Biochemist: The target is the Sporulation initiation factor Spo0A C-terminal domain-containing protein from Eubacteriales.

Target sequence: MSKIFINVGIPPHIKGYNFLREGVKMAVEDPEIINNITKRLYPSIGEKYNTTASKVERAIRHAIEVAWNRGRIETINSILGVRAYIGAEKPTNGEFIALVADKMLLEQTD

Starting minibinder sequence: SPPLSPEQRRALRRVLRRSSFRIAVIASGVLSRILAEGAFREVAEDISRELGLSYRDAERILREEIRRLRQ

Folding the sequences together gives this model.
């Protein structure tokens, strides 16, 4: 798990890093949570880290923005294994979490 | 189109199980249209390759599976 986030350029020392790790873990363990990121995922992470769902959302969004601003778009697409529309838009929190969870599950079935 | 052989049905179950999370993500609507189309194409290509079907036939099979998940 940690290798994927570091390789896409998310610094491991920022709050969003830990929230992303937890969010991906929850999605792998309970795939239905992907259907309701805002109403289920963020509150669940917030409860575990004693913070609000709003702060969780912003920290995750910031972490993805850091990786995006480092110009690692081709690396992100390659790591996540999809041919995304390159350079168009930063992925949403839900998109990023879902794609990372998908990559991890595929690696487990190898 | 002809019905799937027993071997093809076994291969289909294997591909769908292996890709079950990706298929659920596509069905959920969490991905933008472009990302969802790319993810869909990759699964349909796997079905085509594993079952020996045309892409169009594999695409039809995958659309039906997604429809079933949305019920």
């Amino acid at each position: 798990m940690s290798k994927i986030f570091i390789n896409v350029g998310i610094p491991p020392h920022i709050k969003g890093y830990n929230f992303l790790r937890e969010g991906v873990k929850m999605a792998v363990e309970d795939p239905e949570i992907i259907n309701n990121i805002t109403k289920r995922l963020y509150p669940s992470i917030g409860e575990k880290y004693n913070t609000t769902a709003s702060k969780v959302e912003r920290a995750i969004r910031h972490a993805i923005e850091v990786a995006w601003n480092r110009g690692r778009i081709e690396t992100i697409n390659s790591i996540l294994g999809v041919r995304a529309y390159i350079g168009a838009e930063k992925p949403t929190n839900g998109e990023f979490i879902a794609l990372v969870a998908d990559k991890m599950l595929l690696e487990q079935t190898d | 189109s002809p019905p799937l052989s027993p071997e093809q049905r076994r291969a289909l179950r294997r591909v769908l199980r292996r890709s079950s999370f990706r298929i659920a993500v596509i069905a959920s609507g969490v991905l933008s249209r472009i990302l969802a189309e790319g993810a869909f194409r990759e699964v349909a290509e796997d079905i085509s390759r594993e079952l020996g079907l045309s892409y169009r036939d594999a695409e039809r099979i995958l659309r039906e599976e997604i429809r079933r998940l949305r019920q």

Structural biologist: Every statement about binding here, like every structure, comes from a computed prediction of the interface rather than a measurement.

Biochemist: What does Ile34Leu do in the binder's second helix?

Structural biologist: Predicted binding is about the same. Neither isoleucine nor leucine keeps a steady contact with the target, so exchanging these similar hydrophobic side chains appears to matter little. The starting design stays.

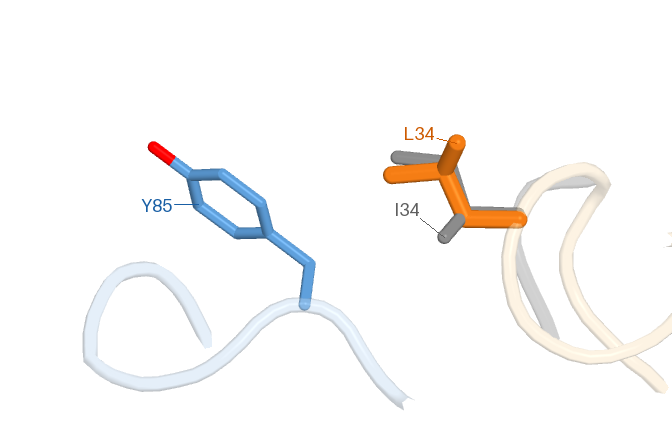
Binder mutation Ile34Leu is shown with target Tyr85, with the old side chain gray, the new one orange and the target blue. In every panel, a dashed line is a polar contact in that particular model; the text counts only contacts that most of the models share.

Biochemist: And Ala24Leu, in the first helix?

Structural biologist: It is predicted to boost binding greatly. Alanine makes no lasting contact, whereas leucine rests against target Pro31, Glu32 and Ile34, and binder Ser28 gains a contact with target Asn35. The longer side chain probably covers nonpolar surface that a methyl group cannot reach. This becomes the best design so far, and the next mutant builds on it.

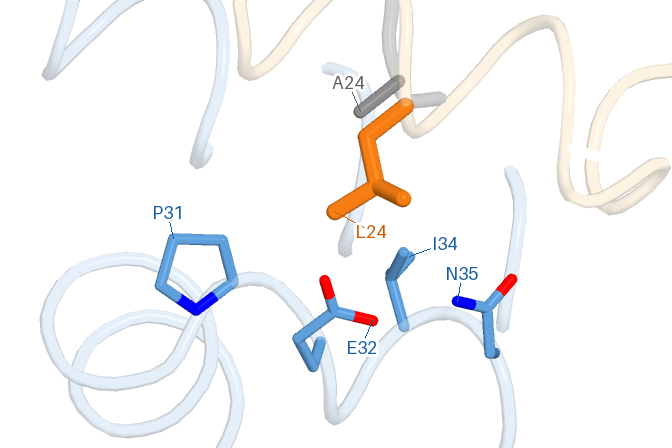
Binder mutation Ala24Leu is shown with target Pro31, Glu32, Ile34 and Asn35.

Biochemist: What about Phe21Leu and Ser28Asp in that helix, with Val30Ala in the loop?

Structural biologist: Predicted binding is far weaker. Beforehand, binder Phe21 lies against target Pro31, Ala98, Ala101, Asp102 and Leu105, Ser28 meets target Asn35, and Val30 covers target Gly94. The mutant cannot be placed reliably, so its contacts are unknown. Shrinking two hydrophobic side chains plausibly costs packing, but no single mutation can be blamed.

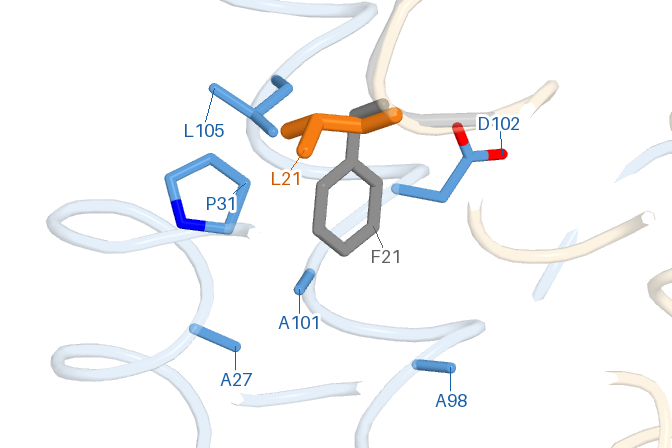
Binder mutation Phe21Leu, laid onto the earlier design's pose, is shown with target Pro31, Ala98, Ala101, Asp102 and Leu105.

Biochemist: How does Leu24His fare with Leu35Met and Gly38Ala, both in the second helix?

Structural biologist: Together they are predicted to diminish binding. Histidine keeps the partners of Leu24 and adds a hydrogen bond to the backbone of target Pro31. Methionine retains target Glu95 but trades Ala84 and Tyr85 for Val82. Binder position 38 only grazes the target, at Arg83 before and at Val82 and Ala84 after, and binder Ser28 loses target Asn35. The new hydrogen bond evidently does not offset the combined cost.

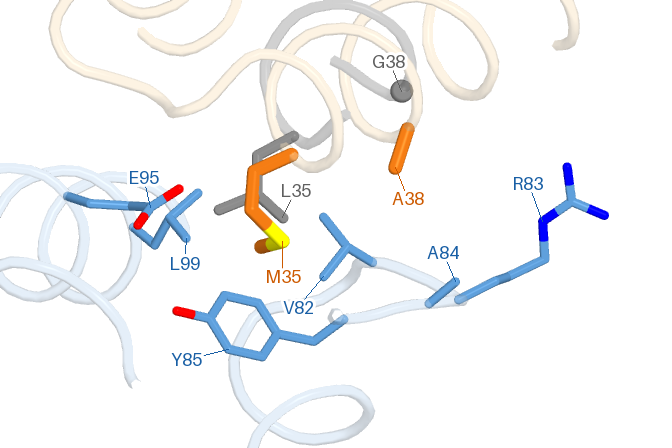
Binder mutations Leu35Met and Gly38Ala are shown with target Val82, Arg83, Ala84, Tyr85 and Glu95.

Biochemist: Suppose the first helix takes Phe21Leu, Leu24Asn and Val25Ala.

Structural biologist: Predicted binding is much weaker, with no dependable arrangement of the complex. The binder gives up its aromatic ring, turns polar opposite target Pro31 and Ile34, and shortens the side chain that meets target Ala98. A depleted hydrophobic face is the likely cause, though the effects cannot be separated.

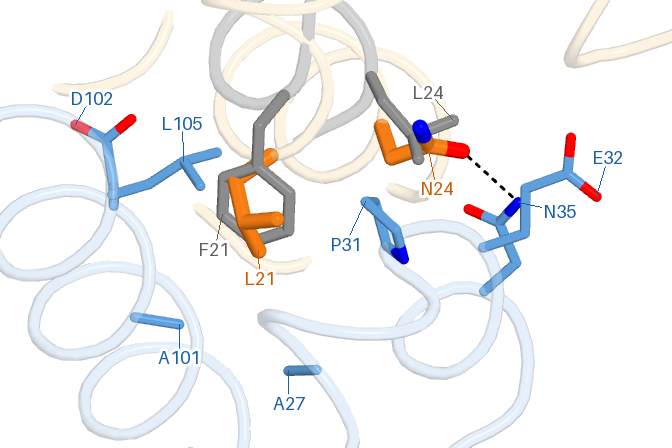
Binder mutations Phe21Leu and Leu24Asn are shown with target Pro31, Glu32, Ala101, Asp102 and Leu105.

Biochemist: What happens with Glu42Leu, in the second helix?

Structural biologist: Predicted binding is essentially unchanged. Glutamate leans on target Arg83, while leucine only brushes target Gly81 and Val82, and binder Ile34 picks up target Ala84. The arginine contact seems dispensable. The best design so far still carries only Ala24Leu.

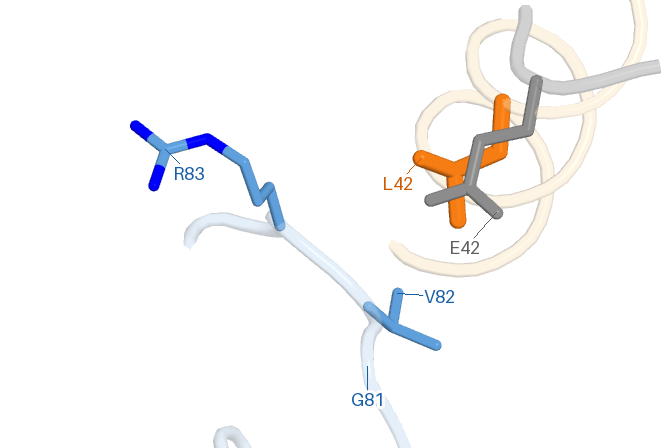
Binder mutation Glu42Leu is shown with target Gly81, Val82 and Arg83.

Biochemist: And Leu35Asp with Glu42Gln?

Structural biologist: That pair is predicted to diminish binding sharply. Binder Leu35 ordinarily sits against target Ala84, Tyr85 and Glu95, and Glu42 against target Arg83, but the mutant's position is too uncertain to assign contacts. Aspartate beside target Glu95 could bring charge repulsion, although this mutant does not isolate that effect.

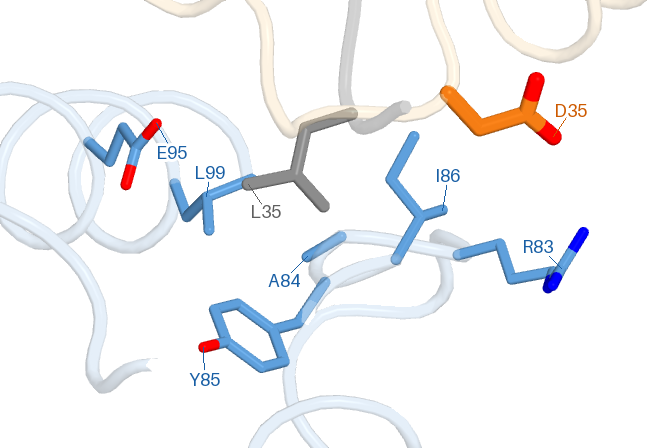
Binder mutation Leu35Asp is shown with target Ala84, Tyr85, Glu95 and Leu99.

Biochemist: What comes of Ile34Val, Leu35Asn and Glu42Arg together?

Structural biologist: Predicted binding holds about level, so they are not kept. Valine settles against target Ala84, where isoleucine only skims target Tyr85. Asparagine replaces the leucine's packing with hydrogen bonds to target Tyr85 and Glu95 and a contact with Val82. Position 42 leaves target Arg83 and hardly reaches Gly81. Binder Arg22 and Ser28 also lose their packing against target Asp102 and Asn35, respectively, so gains and losses may cancel.

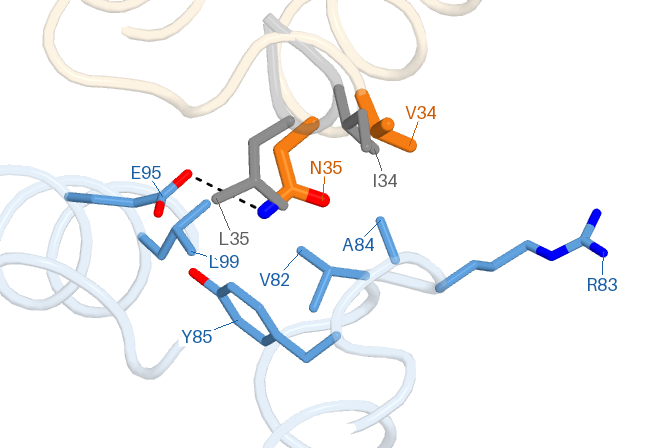
Binder mutations Leu35Asn and Ile34Val are shown with target Val82, Ala84, Tyr85 and Glu95.

Biochemist: How about the binder's Ile34Glu alone?

Structural biologist: Predicted binding is far weaker. Isoleucine makes only glancing contact with target Tyr85, and glutamate is just as marginal against target Ala84 and Ile86. These contacts do not explain so large a drop.

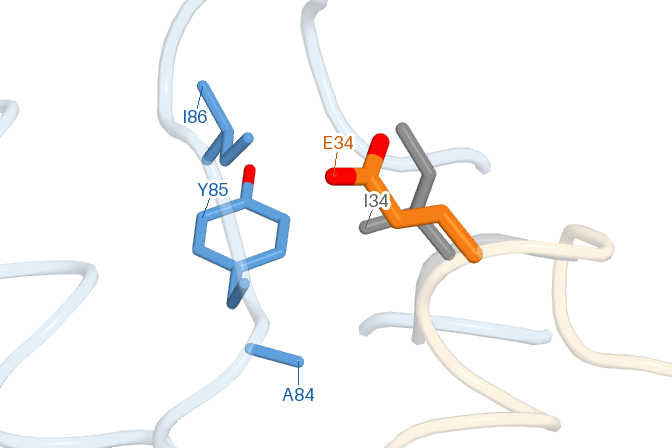
Binder mutation Ile34Glu is shown with target Ala84, Tyr85 and Ile86.

Biochemist: What does Arg22Asn, in the first helix, do alongside Glu42Arg?

Structural biologist: The combination is predicted to diminish binding greatly, and it yields no trustworthy placement. Binder Arg22 normally lies against target Asp102 and forms a salt bridge with it, which a short, neutral asparagine cannot do. Glu42Arg also puts a positive charge where glutamate meets target Arg83. Since it appears in an earlier mutant with no net penalty, suspicion falls more on Arg22Asn.

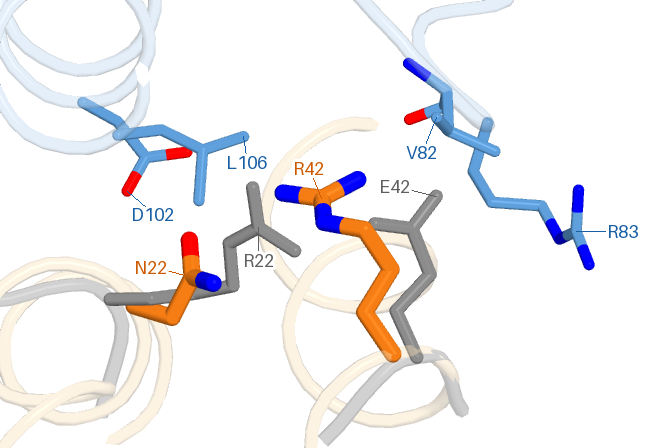
Binder mutations Arg22Asn and Glu42Arg, laid onto the earlier design's pose, are shown with target Val82, Arg83, Asp102 and Leu106.

Biochemist: And Leu24Ser?

Structural biologist: Much weaker binding is predicted. Serine holds none of the leucine's contacts with target Pro31, Glu32 and Ile34. Binder Val30 gains target Ile34, while Ser28 loses target Asn35. Like the original alanine, serine seems too short to cover this patch, so leucine stays.

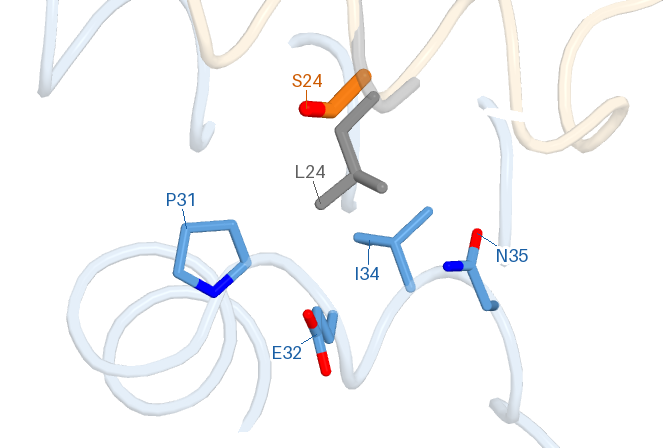
Binder mutation Leu24Ser is shown with target Pro31, Glu32, Ile34 and Asn35.

Biochemist: What about Leu16Ala in the first helix, with Val30Ile and Glu42Leu?

Structural biologist: Predicted binding is stronger. In the loop, isoleucine keeps the valine's contact with target Gly94 and extends to target Ile37. Binder Phe21 gains target Ile34, while Ser28 loses target Asn35. Position 16 has no persistent contact before or after, and position 42 lets go of target Arg83. Fuller hydrophobic packing by Ile30 is a reasonable explanation, but it is not isolated. All three mutations join Ala24Leu in the best design so far.

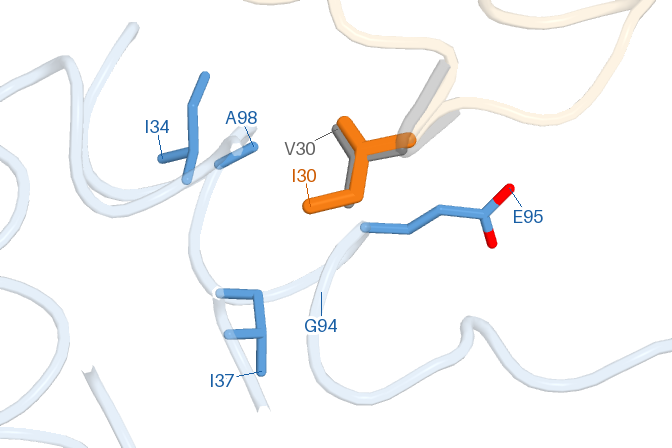
Binder mutation Val30Ile is shown with target Ile34, Ile37 and Gly94.

Biochemist: How does that design respond to Ser32Arg in the loop, plus Ile34Glu?

Structural biologist: The pair is predicted to boost binding, and both are carried forward. Serine hydrogen-bonds to target Glu95 through its side chain and backbone. Arginine keeps the backbone bond, lies along Glu95, forms salt bridges with target Glu89 and Glu95, and hydrogen-bonds to the backbone of target Lys90. Binder position 34 loses a faint contact with target Ala84, and binder Val25 loses target Ile34. Because Ile34Glu alone is strongly unfavorable in an earlier background, the arginine's fit to this acidic patch probably drives the gain.

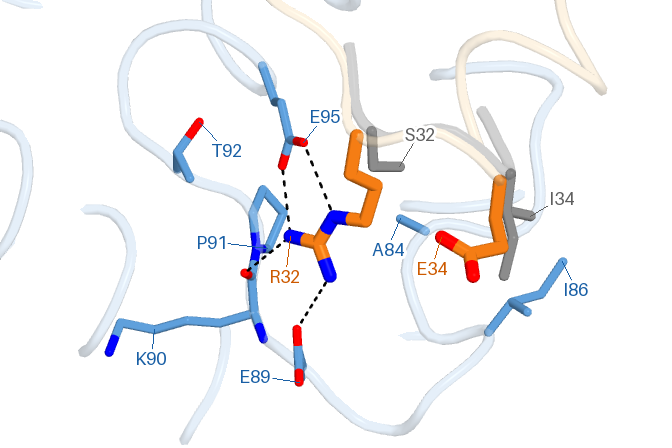
Binder mutations Ser32Arg and Ile34Glu are shown with target Ala84, Glu89, Lys90 and Glu95.

Biochemist: What follows from Arg18Glu in the first helix, with Ile30Trp?

Structural biologist: Predicted binding becomes far weaker. Binder Arg18 only grazes target Leu106, whereas Ile30 nestles among target Ile34, Ile37 and Gly94. The mutant has no reliable bound structure. Tryptophan may be too bulky for that spot, though the charge reversal could contribute as well.

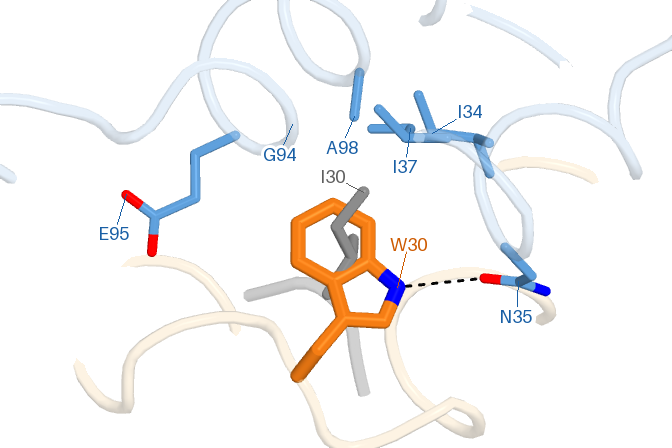
Binder mutation Ile30Trp is shown with target Ile34, Ile37 and Gly94.

Biochemist: And Phe21Val by itself?

Structural biologist: It is predicted to diminish binding severely. The ring spans target Ala27, Pro31, Ile34, Ala98, Ala101, Asp102 and Leu105, of which valine retains only Pro31, Asp102 and Leu105. This lone mutation suggests that the broad, mostly nonpolar site needs a large side chain to fill it.

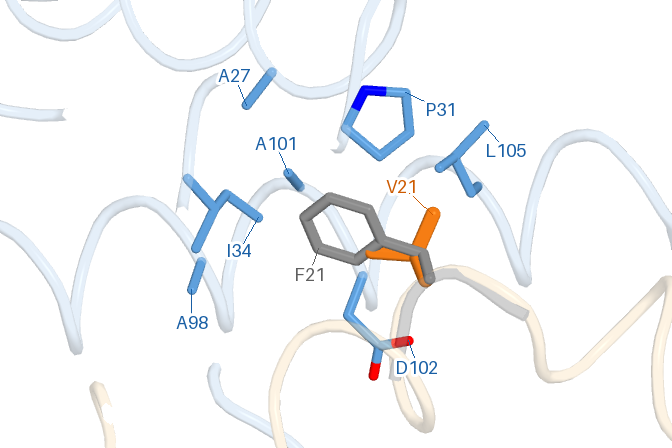
Binder mutation Phe21Val is shown with target Ala27, Pro31, Ile34, Ala98, Ala101, Asp102 and Leu105.

Biochemist: Suppose the loop takes Ile30Lys and Leu31Phe.

Structural biologist: Far weaker binding is predicted, and where the binder sits becomes uncertain. In the best design so far, Ile30 meets target Ile34, Ile37 and Gly94, and Leu31 meets target Glu95 and Leu99. Lysine would bring a charge to a nonpolar surface, and phenylalanine might crowd the space that leucine occupies. Either or both could be responsible.

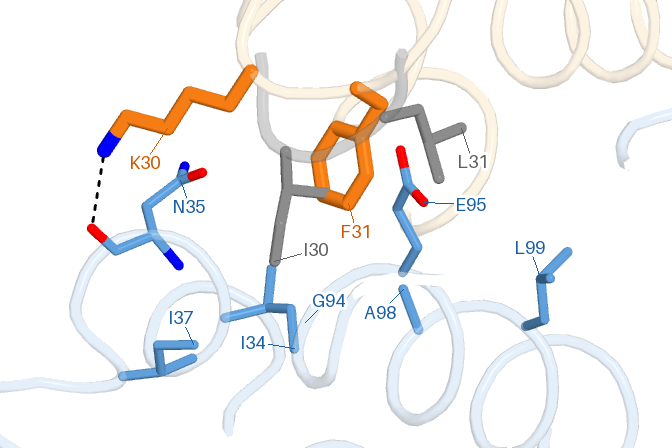
Binder mutations Leu31Phe and Ile30Lys are shown with target Ile34, Ile37, Gly94, Glu95 and Leu99.

Biochemist: What about Phe21Leu, Arg22Leu and Arg32Ile?

Structural biologist: Predicted binding is much weaker, with no placement firm enough to read new contacts from. The mutations remove the binder's broadly packed ring, the charge paired with target Asp102, and the charge paired with target Glu89 and Glu95. Each loss plausibly hurts, but their shares are unknown.

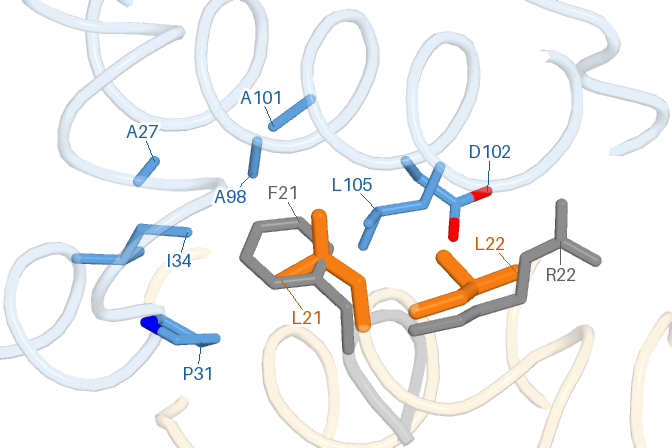
Binder mutations Phe21Leu and Arg22Leu are shown with target Pro31, Ala98, Ala101, Asp102 and Leu105.

Biochemist: Which design is best overall?

Structural biologist: The one carrying Leu16Ala, Ala24Leu, Val30Ile, Ser32Arg, Ile34Glu and Glu42Leu. Its predicted binding is far stronger than the starting design's, and its interface is modelled with confidence.

Final sequence: SPPLSPEQRRALRRVARRSSFRILVIASGILRRELAEGAFRLVAEDISRELGLSYRDAERILREEIRRLRQ

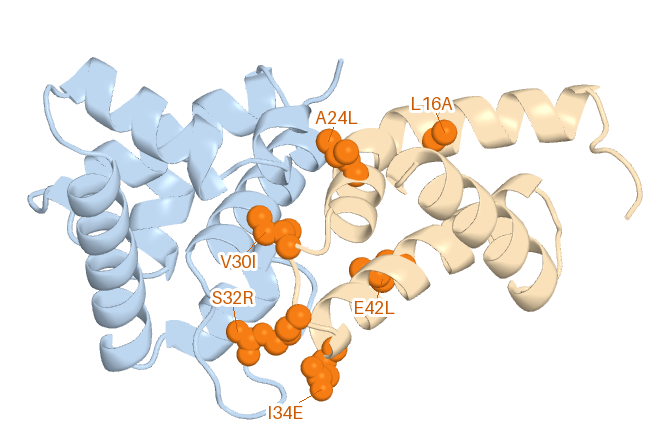
The whole final complex is shown with the target pale blue, the binder pale orange and the side chains that differ from the start as orange spheres.

Biochemist: So what does this target want from a binder?

Structural biologist: The predictions favor a hydrophobic face on the binder's first helix. It has a large aromatic residue, Phe21, between target Pro31 and the helix bearing Ala98 to Leu105, and a nonpolar side chain with the reach of Leu24 over target Pro31, Glu32 and Ile34. Binder Val25 adds contact with target Ala98. In the loop, medium-sized aliphatic residues suit the surface, with Ile30 against target Ile34, Ile37 and Gly94, and Leu31 against target Glu95 and Leu99.

Around that core, the predictions favor positive charges facing the target's acidic residues, with binder Arg22 at Asp102 and binder Arg32 at Glu89 and Glu95. Binder Leu35 rests on target Val82 and Glu95, though a hydrogen-bonding asparagine is tolerated in one combination. Binder positions 16, 34 and 42 contribute little direct contact, yet glutamate at 34 shows that such a position can still matter, depending on its surroundings.

The predictions most clearly disfavor small side chains at binder positions 21 and 24. With less certainty, because those mutations come in groups, they also argue against a very bulky or charged residue at 30, aspartate at 35, and the loss of either salt-bridging arginine.